# Mutations in an antibody Fv directed at a FeoA-like domain

The Fv covered a protruding Pro-Leu-Gly-Cys-Pro loop, the arginine-rich surface beside it and a patch near the N-terminus of its target, a ferrous iron transporter FeoA-like domain-containing protein from Verrucomicrobiae. All structures and binding outcomes were computed, not measured.

Target: MSDHKSLGQLAVGESAILDEMALPEAASMRLQEMGLLPGASIRLVRRAPLGCPMEFEVAGSRLAIRVSDASNIFVQ

Starting Fv: VH: QVQLVQSGAEVKKPGASVKVSCKASGYISTDSYFHWVRQAPGQGLEWMGEINPFNGETNYNEKFNTRVTMTRDTSTSTVYMELSSLRSEDTAVYYCVLNHQVGSSPFVLYWGQGTTVTVSS VL: DIQLTQSPSFLSASVGDRVTITCSASTSVNYIEWYQQKPGKAPKLLIYTTDILDSGVPSRFSGSGSGTEFTLTISSLQPEDFATYYCHQASKTPSTFGQGTKLEIK

The two are predicted to dock like this:
């Protein structure tokens, strides 16, 4: 399918630029309202034990995203 | 501190369902997730799925997807795991597990005491 | 599903020994967690993100590795360290555990 790197593949401390999301419309809109827009800079701050959620920093704010969703959010 | 208390042991016949509860005492942050992990006798651990206790969003291990349902009751800080169409290989201890974080503090992982479910004819 | 294979499955050692347990993944994973479990008790998190000790875990525990090969090391065994150890990955759904390594007193 796509060979894009996803948010789910970031290392802790790694930053990336958001490209696109392959999520249901409602989930995509909710995340966009929180600052996950194409071109936004996003950084993985830490991972929870058992892997979910992943905590990101975007636009100066912290955002928790479950791993299954992060695997469908792609970066440049 | 958070403490997780699970419902008591269950004995079921093949084909039945079981619903295990997990009640949290203490404050749970709005970004917390519950996980369910099971362990068959003498075996390792198996992740079954997760639920956000505030909005009810779930993600299930595909192995259980048609048989597992996870729900929550926000008023009592309780999550539930229901497993249907039980088989003898579902005999296990079922753990609820809470990933808890307040602010920018490190995650803290809380485990329930486990619920033994025995499936036998 | 990503299979995690631990080596050895059983290990007999004495107090004061240095112990190394390996976890091999069937495909590359970003991070590994390590759990300790004593009979009749729930697992306890030791290490997450491959090499970060959970709060309150003694510094004799350490983790390392990348790709498909990861290790847990106990630099000087204590009596309370005899338990079963599990590695775990959550890089890809479903998250999976290794089969466990039982560490026994010699």
């Amino acid at each position: 399918m796509s060979d894009h790197k996803s948010l789910g593949q970031l290392a802790v401390g790694e930053s990336a630029i958001l490209d696109e999301m392959a999520l249901p419309e409602a989930a995509s809109m909710r995340l966009q309202e929180m600052g996950l827009l194409p071109g936004a800079s996003i950084r993985l701050v830490r991972r929870a034990p058992l892997g979910c959620p992943m905590e990101f920093e975007v636009a100066g704010s912290r955002l928790a995203i479950r791993v299954s969703d992060a695997s469908n959010i792609f970066v440049q | 501190q958070v403490q997780l208390v699970q419902s008591g042991a269950e004995v079921k016949k093949p084909g039945a369902s079981v619903k295990v509860s997990c009640k949290a005492s203490g404050y749970i942050s709005t970004d917390s997730y519950f996980h369910w992990v099971r362990q068959a006798p003498g075996q390792g651990l198996e992740w079954m799925g997760e639920i956000n206790p505030f909005n009810g969003e779930t993600n299930y291990n595909e192995k259980f997807n048609t048989r597992v349902t996870m729900t929550r009751d926000t008023s009592t800080s309780t999550v539930y795991m229901e497993l249907s169409s039980l088989r003898s290989e579902d005999t296990a201890v079922y753990y609820c597990v809470l990933n808890h974080q307040v602010g920018s503090s490190p995650f803290v992982l809380y485990w329930g005491q486990g619920t033994t479910v025995t499936v036998s004819s | 599903d990503i299979q995690l294979t631990q080596s050895p499955s059983f290990l007999s050692a004495s107090v004061g020994d240095r112990v190394t347990i390996t976890c091999s993944a069937s495909t590359s994973v970003n991070y590994i967690e390590w759990y300790q479990q004593k009979p009749g008790k729930a697992p306890k998190l030791l290490i997450y993100t491959t090499d970060i000790l959970d709060s309150g875990v003694p510094s004799r525990f350490s983790g390392s590795g990348s790709g498909t090969e990861f290790t847990l090391t106990i630099s000087s065994l204590q009596p309370e360290d005899f338990a079963t150890y599990y590695c775990h990955q959550a890089s890809k759904t479903p998250s999976t555990f290794g089969q466990g390594t039982k560490l026994e007193i010699k």

Numbering is sequential along each chain. Fv residues are marked VH or VL, and unmarked residues belong to the target. Initially, both Fv chains enclosed P49 and L50, with R46, R47, E55 and R66 offering polar contacts around them. Each mutant was built on and compared with the reference, the best design up to that point.

## VH S104→N / VL E33→S / VL T49→S

As a result of these mutations, predicted affinity was neither gained nor lost. In CDR-H3, VH N104 kept the backbone hydrogen bond to R46 and added a bond to R62. VL S33 gave up the bond to the L50 backbone, and VL S49 no longer packed against V12. Gain and losses may have cancelled, and the starting Fv remained the reference.

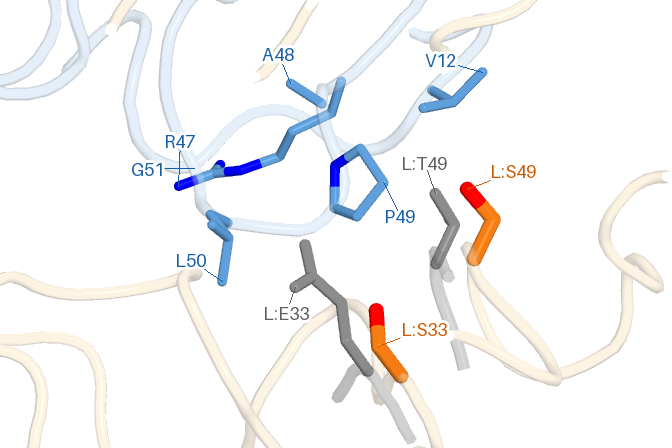
VL E33→S / VL T49→S near V12 and R47–G51, with old side chains gray, new ones orange and target residues blue. Only one of the repeated predictions is pictured each time, with dashes for its possible hydrogen bonds; the text counts only contacts that most of the models share.

## VH N99→I / VL Y31→Q

This mutant was predicted to bind about equally well and was not retained. In CDR-H3, isoleucine exchanged the asparagine's hydrogen bonds to the P49 and C52 backbone for packing against P49 and L50. In CDR-L1, VL Q31 bonded to the R47 backbone. The pose shifted, adding contacts at A11 and V12 but breaking bonds to E55 and R46.

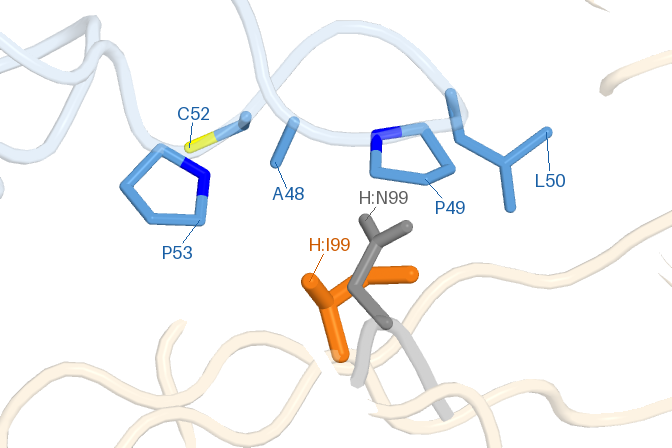
VH N99→I beside A48, P49, L50, C52 and P53.

## VH L109→I / VL N30→Y

With these mutations made, the Fv was expected to bind equally well, and the reference stood. VH L109 had rested against P49, while VL N30 had only grazed G8 and Q9. The mutant could not be placed reliably, so contacts did not explain the result.

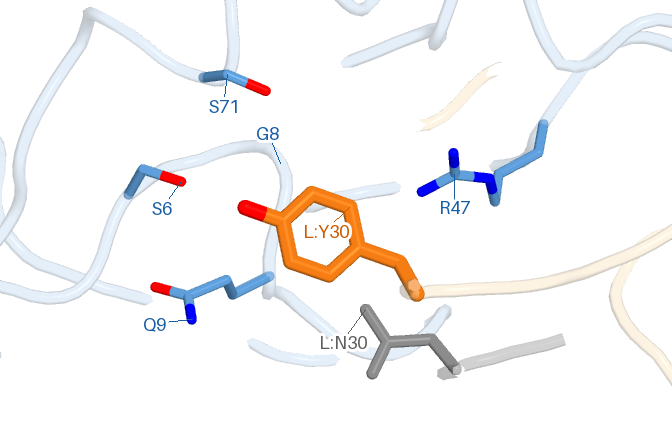
VL N30→Y near G8, Q9 and R47.

## VL Y31→G / VL A90→L / VL S91→R

Computed binding of this mutant was weaker than that of the reference, and it was discarded. Its pose was uncertain. Glycine removed the ring that had lain against A11 and R47. In CDR-L3, leucine may have crowded G51, which VL A90 had touched, and arginine may have been repelled by nearby R47.

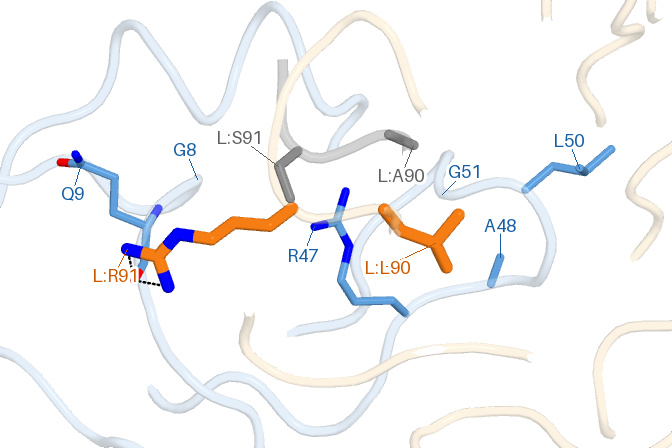
VL A90→L / VL S91→R near Q9, R47, L50 and G51.

## VL E33→H / VL H88→R

Predicted affinity was lost through this pair, which was dropped. VL E33 had contacted P49 and the L50 backbone, and VL H88 had packed against L50. No dependable pose emerged, but a ring and a long cationic side chain plausibly fitted poorly around the loop tip.

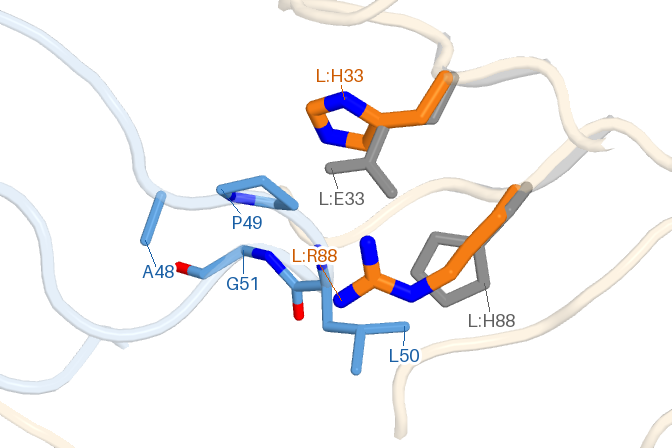
VL E33→H / VL H88→R superposed on the reference pose beside A48–G51.

## VH Y33→G / VH N99→S

The mutant bound about as well as the reference in the model and was not adopted. Glycine in CDR-H1 removed the ring's packing against P53 and R66, while serine preserved the hydrogen bonds to the P49 and C52 backbone. Bonds to R46 disappeared, but VH S32 and VH N52 engaged R66, perhaps compensating.

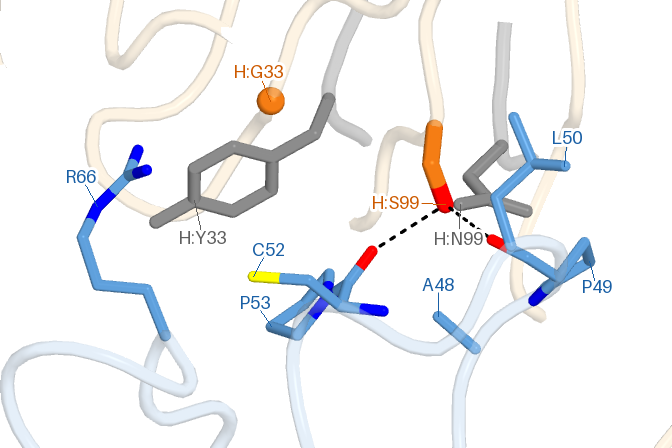
VH N99→S / VH Y33→G near P49, C52, P53 and R66.

## VH E57→Y / VL Y31→E / VL S95→R

Given these mutations, the Fv was predicted to bind better, and it became the reference. In CDR-H2, VH Y57 traded a salt bridge with R66 for packing against that residue and a hydrogen bond to S68. VL E31 replaced aromatic packing with a salt bridge to R47. VL R95 reached G51 and bonded to the L50 backbone, where serine had made no stable contact. Any of these could have contributed.

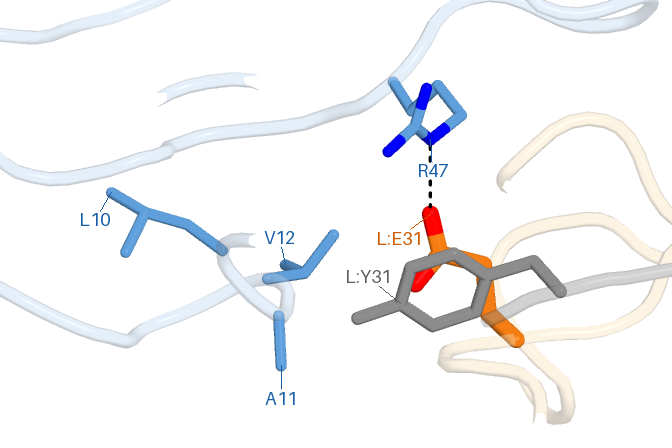
VL Y31→E beside L10, A11, V12 and R47.

## VH Y33→G / VH S104→G

For this mutant, modelled binding was weaker, and the reference was kept. VH Y33 had covered C52, P53 and R66, and VH S104 had bonded to R46 through its backbone. The pose was unresolved. Since VH Y33→G had been tolerated earlier, its cost may have depended on context, or glycine may have loosened CDR-H3.

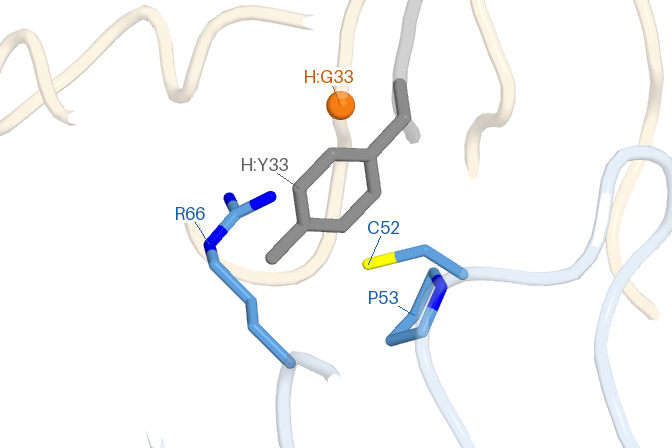
VH Y33→G beside C52, P53 and R66.

## VH Q101→G / VL E31→Y

These mutations lowered predicted affinity and were not carried forward. They removed the side chains that had hydrogen-bonded to E55 and paired with R47, respectively. Loss of these polar partners was a plausible cause, although no reliable pose was available to confirm it.

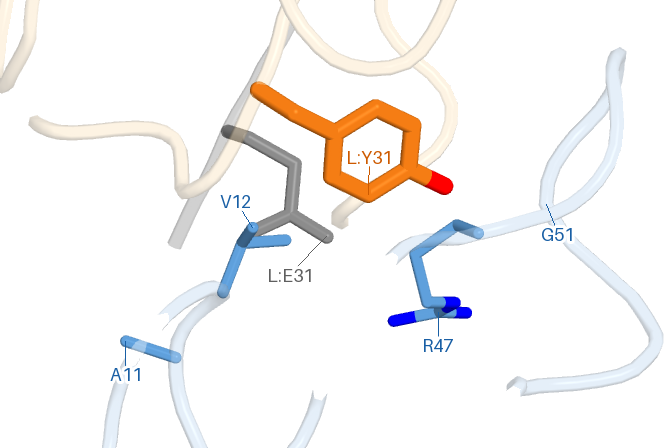
VL E31→Y near A11, V12, R47 and G51.

## VH H35→F / VL N30→I / VL E33→V

This mutant was predicted to bind far worse and was set aside. In the reference, VH H35 lay against L50, VL N30 hydrogen-bonded to the Q9 and L10 backbone, and VL E33 bonded to that of L50. The new pose was uncertain, but the nonpolar replacements could have left target backbone groups without partners.

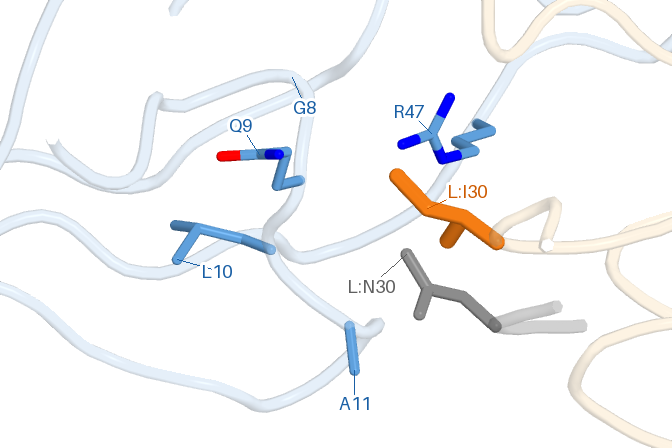
VL N30→I beside G8–A11 and R47.

## VH Q101→H / VH P106→Y / VL N30→L

With this combination, the Fv was expected to bind worse, so the reference was unchanged. No trustworthy pose was obtained. Leucine could not reproduce the bonds from VL N30 to Q9 and L10, and histidine may have missed E55. VH P106 had only brushed R46, but may have helped shape CDR-H3.

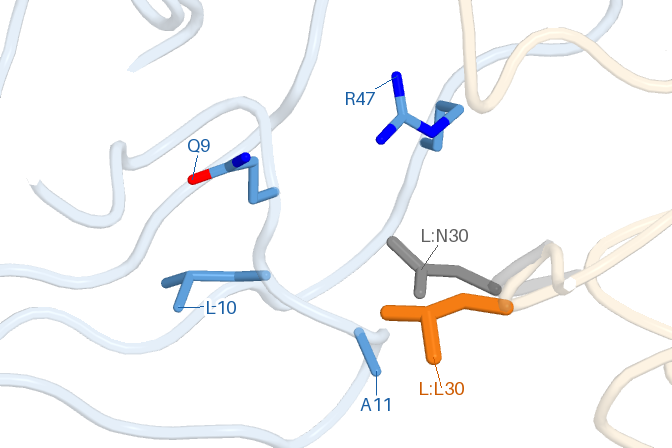
VL N30→L superposed on the reference pose beside Q9–A11 and R47.

## VH N99→D / VL H88→Q / VL S91→Y

Computed binding of this mutant was far stronger, making it the new reference. VH D99 bonded to the L50 backbone in place of those of P49 and C52, and packed against A48 and L50. VL Q88 added a bond to the P49 backbone, and VL Y91 lay against Q9, which serine had not reached. VL E31 exchanged its R47 salt bridge for a bond to the V12 backbone, and VL E33 lost its bond to L50. A better fit around the loop was a likely cause, though no mutation was tested alone.

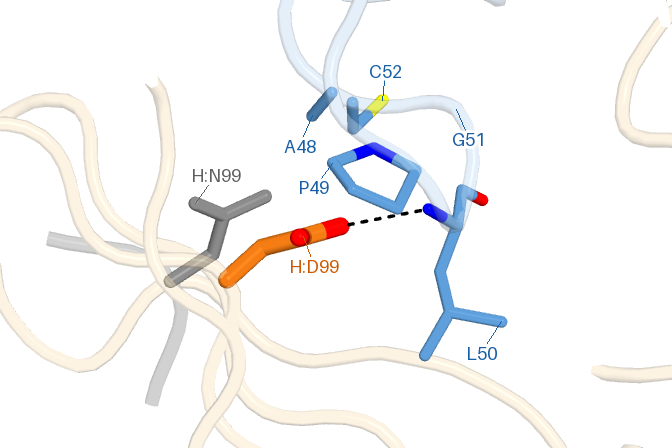
VH N99→D beside A48–C52.

## VH S104→N / VL N30→S / VL Q88→G

Much predicted affinity was lost as a result of these mutations, and they were rejected. The pose could not be established. Glycine removed the amide that had bonded to P49, and serine may have been too short to bond to Q9 and L10. VH S104→N had been tolerated in an earlier combination, making the VL mutations the likelier causes.

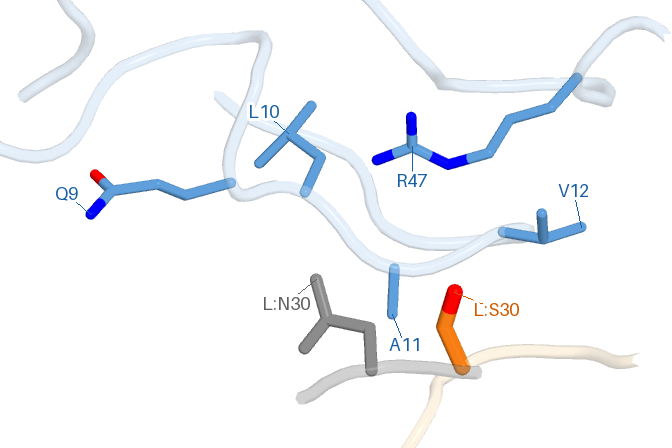
VL N30→S beside Q9–V12 and R47.

## VH S104→L / VL E31→Q

The mutant bound far worse in the model and was discarded. VH L104 kept the backbone bond to R46, but VL Q31 lost the bond and packing at V12. VL N30 also lost its bond to Q9, and VH Y33 left P53. Neutralizing the glutamate may have unsettled CDR-L1 in this background, although an effect of the leucine could not be excluded.

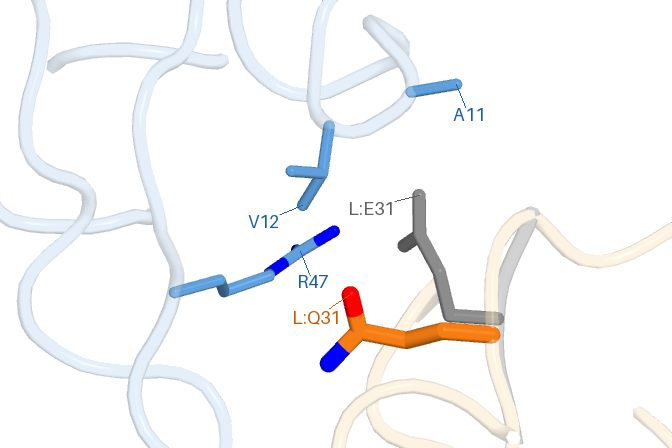
VL E31→Q near A11, V12 and R47.

## VH Q101→K / VH S105→G

Once these mutations were made, the Fv was predicted to bind better, and it replaced the reference. VH Q101 had by then only skimmed E55, whereas lysine packed against it and formed a salt bridge. VH G105, like the serine, scarcely contacted R46. VH D31 gained contact with A64, and VH Y33 returned to R66. Charge pairing was the simplest explanation, though glycine may have helped the loop adjust.

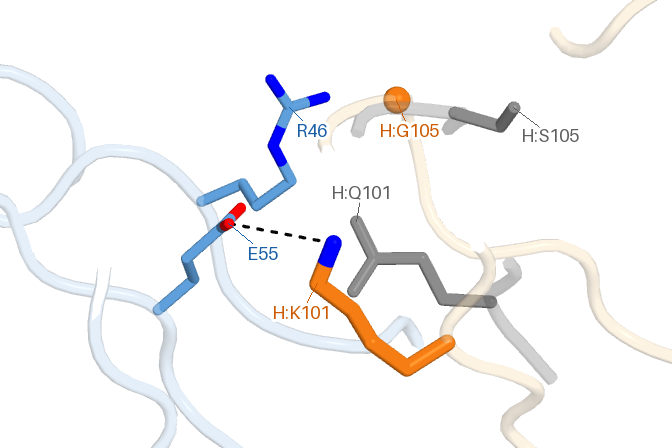
VH Q101→K / VH S105→G beside R46 and E55.

## The resulting Fv and the target's preferences

The best design carried VH E57→Y / N99→D / Q101→K / S105→G and VL Y31→E / H88→Q / S91→Y / S95→R. It was predicted to bind far better than the starting Fv, with a confidently modelled interface.

Final Fv: VH: QVQLVQSGAEVKKPGASVKVSCKASGYISTDSYFHWVRQAPGQGLEWMGEINPFNGYTNYNEKFNTRVTMTRDTSTSTVYMELSSLRSEDTAVYYCVLDHKVGSGPFVLYWGQGTTVTVSS VL: DIQLTQSPSFLSASVGDRVTITCSASTSVNEIEWYQQKPGKAPKLLIYTTDILDSGVPSRFSGSGSGTEFTLTISSLQPEDFATYYCQQAYKTPRTFGQGTKLEIK

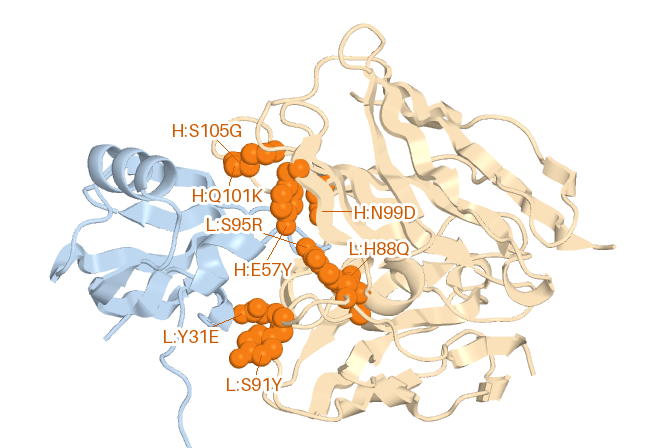
The final complex, with the target pale blue, the Fv pale orange and side chains differing from the start as orange spheres.

Because mutations were tested in groups, preferences at single positions remained inferences. The predictions favored enclosing P49 and L50 with nonpolar surface from VH V97, VH F107 and VH L109, while VH D99, VL Q88 and VL R95 supplied hydrogen bonds to the loop's backbone. Around this core, they favored lysine at VH 101 opposite E55, tyrosines at VH 33 and VH 57 against R66, and tyrosine at VL 91 against Q9. Asparagine at VL 30 and glutamate at VL 31 suited the backbone of the Q9–V12 patch.

The predictions disfavored combinations that replaced this CDR-L1 pair once its hydrogen bonds had formed, put arginine or glycine at VL 88, or put histidine or valine at VL 33. Overall, they favored close packing with polar partners for the target's exposed backbone.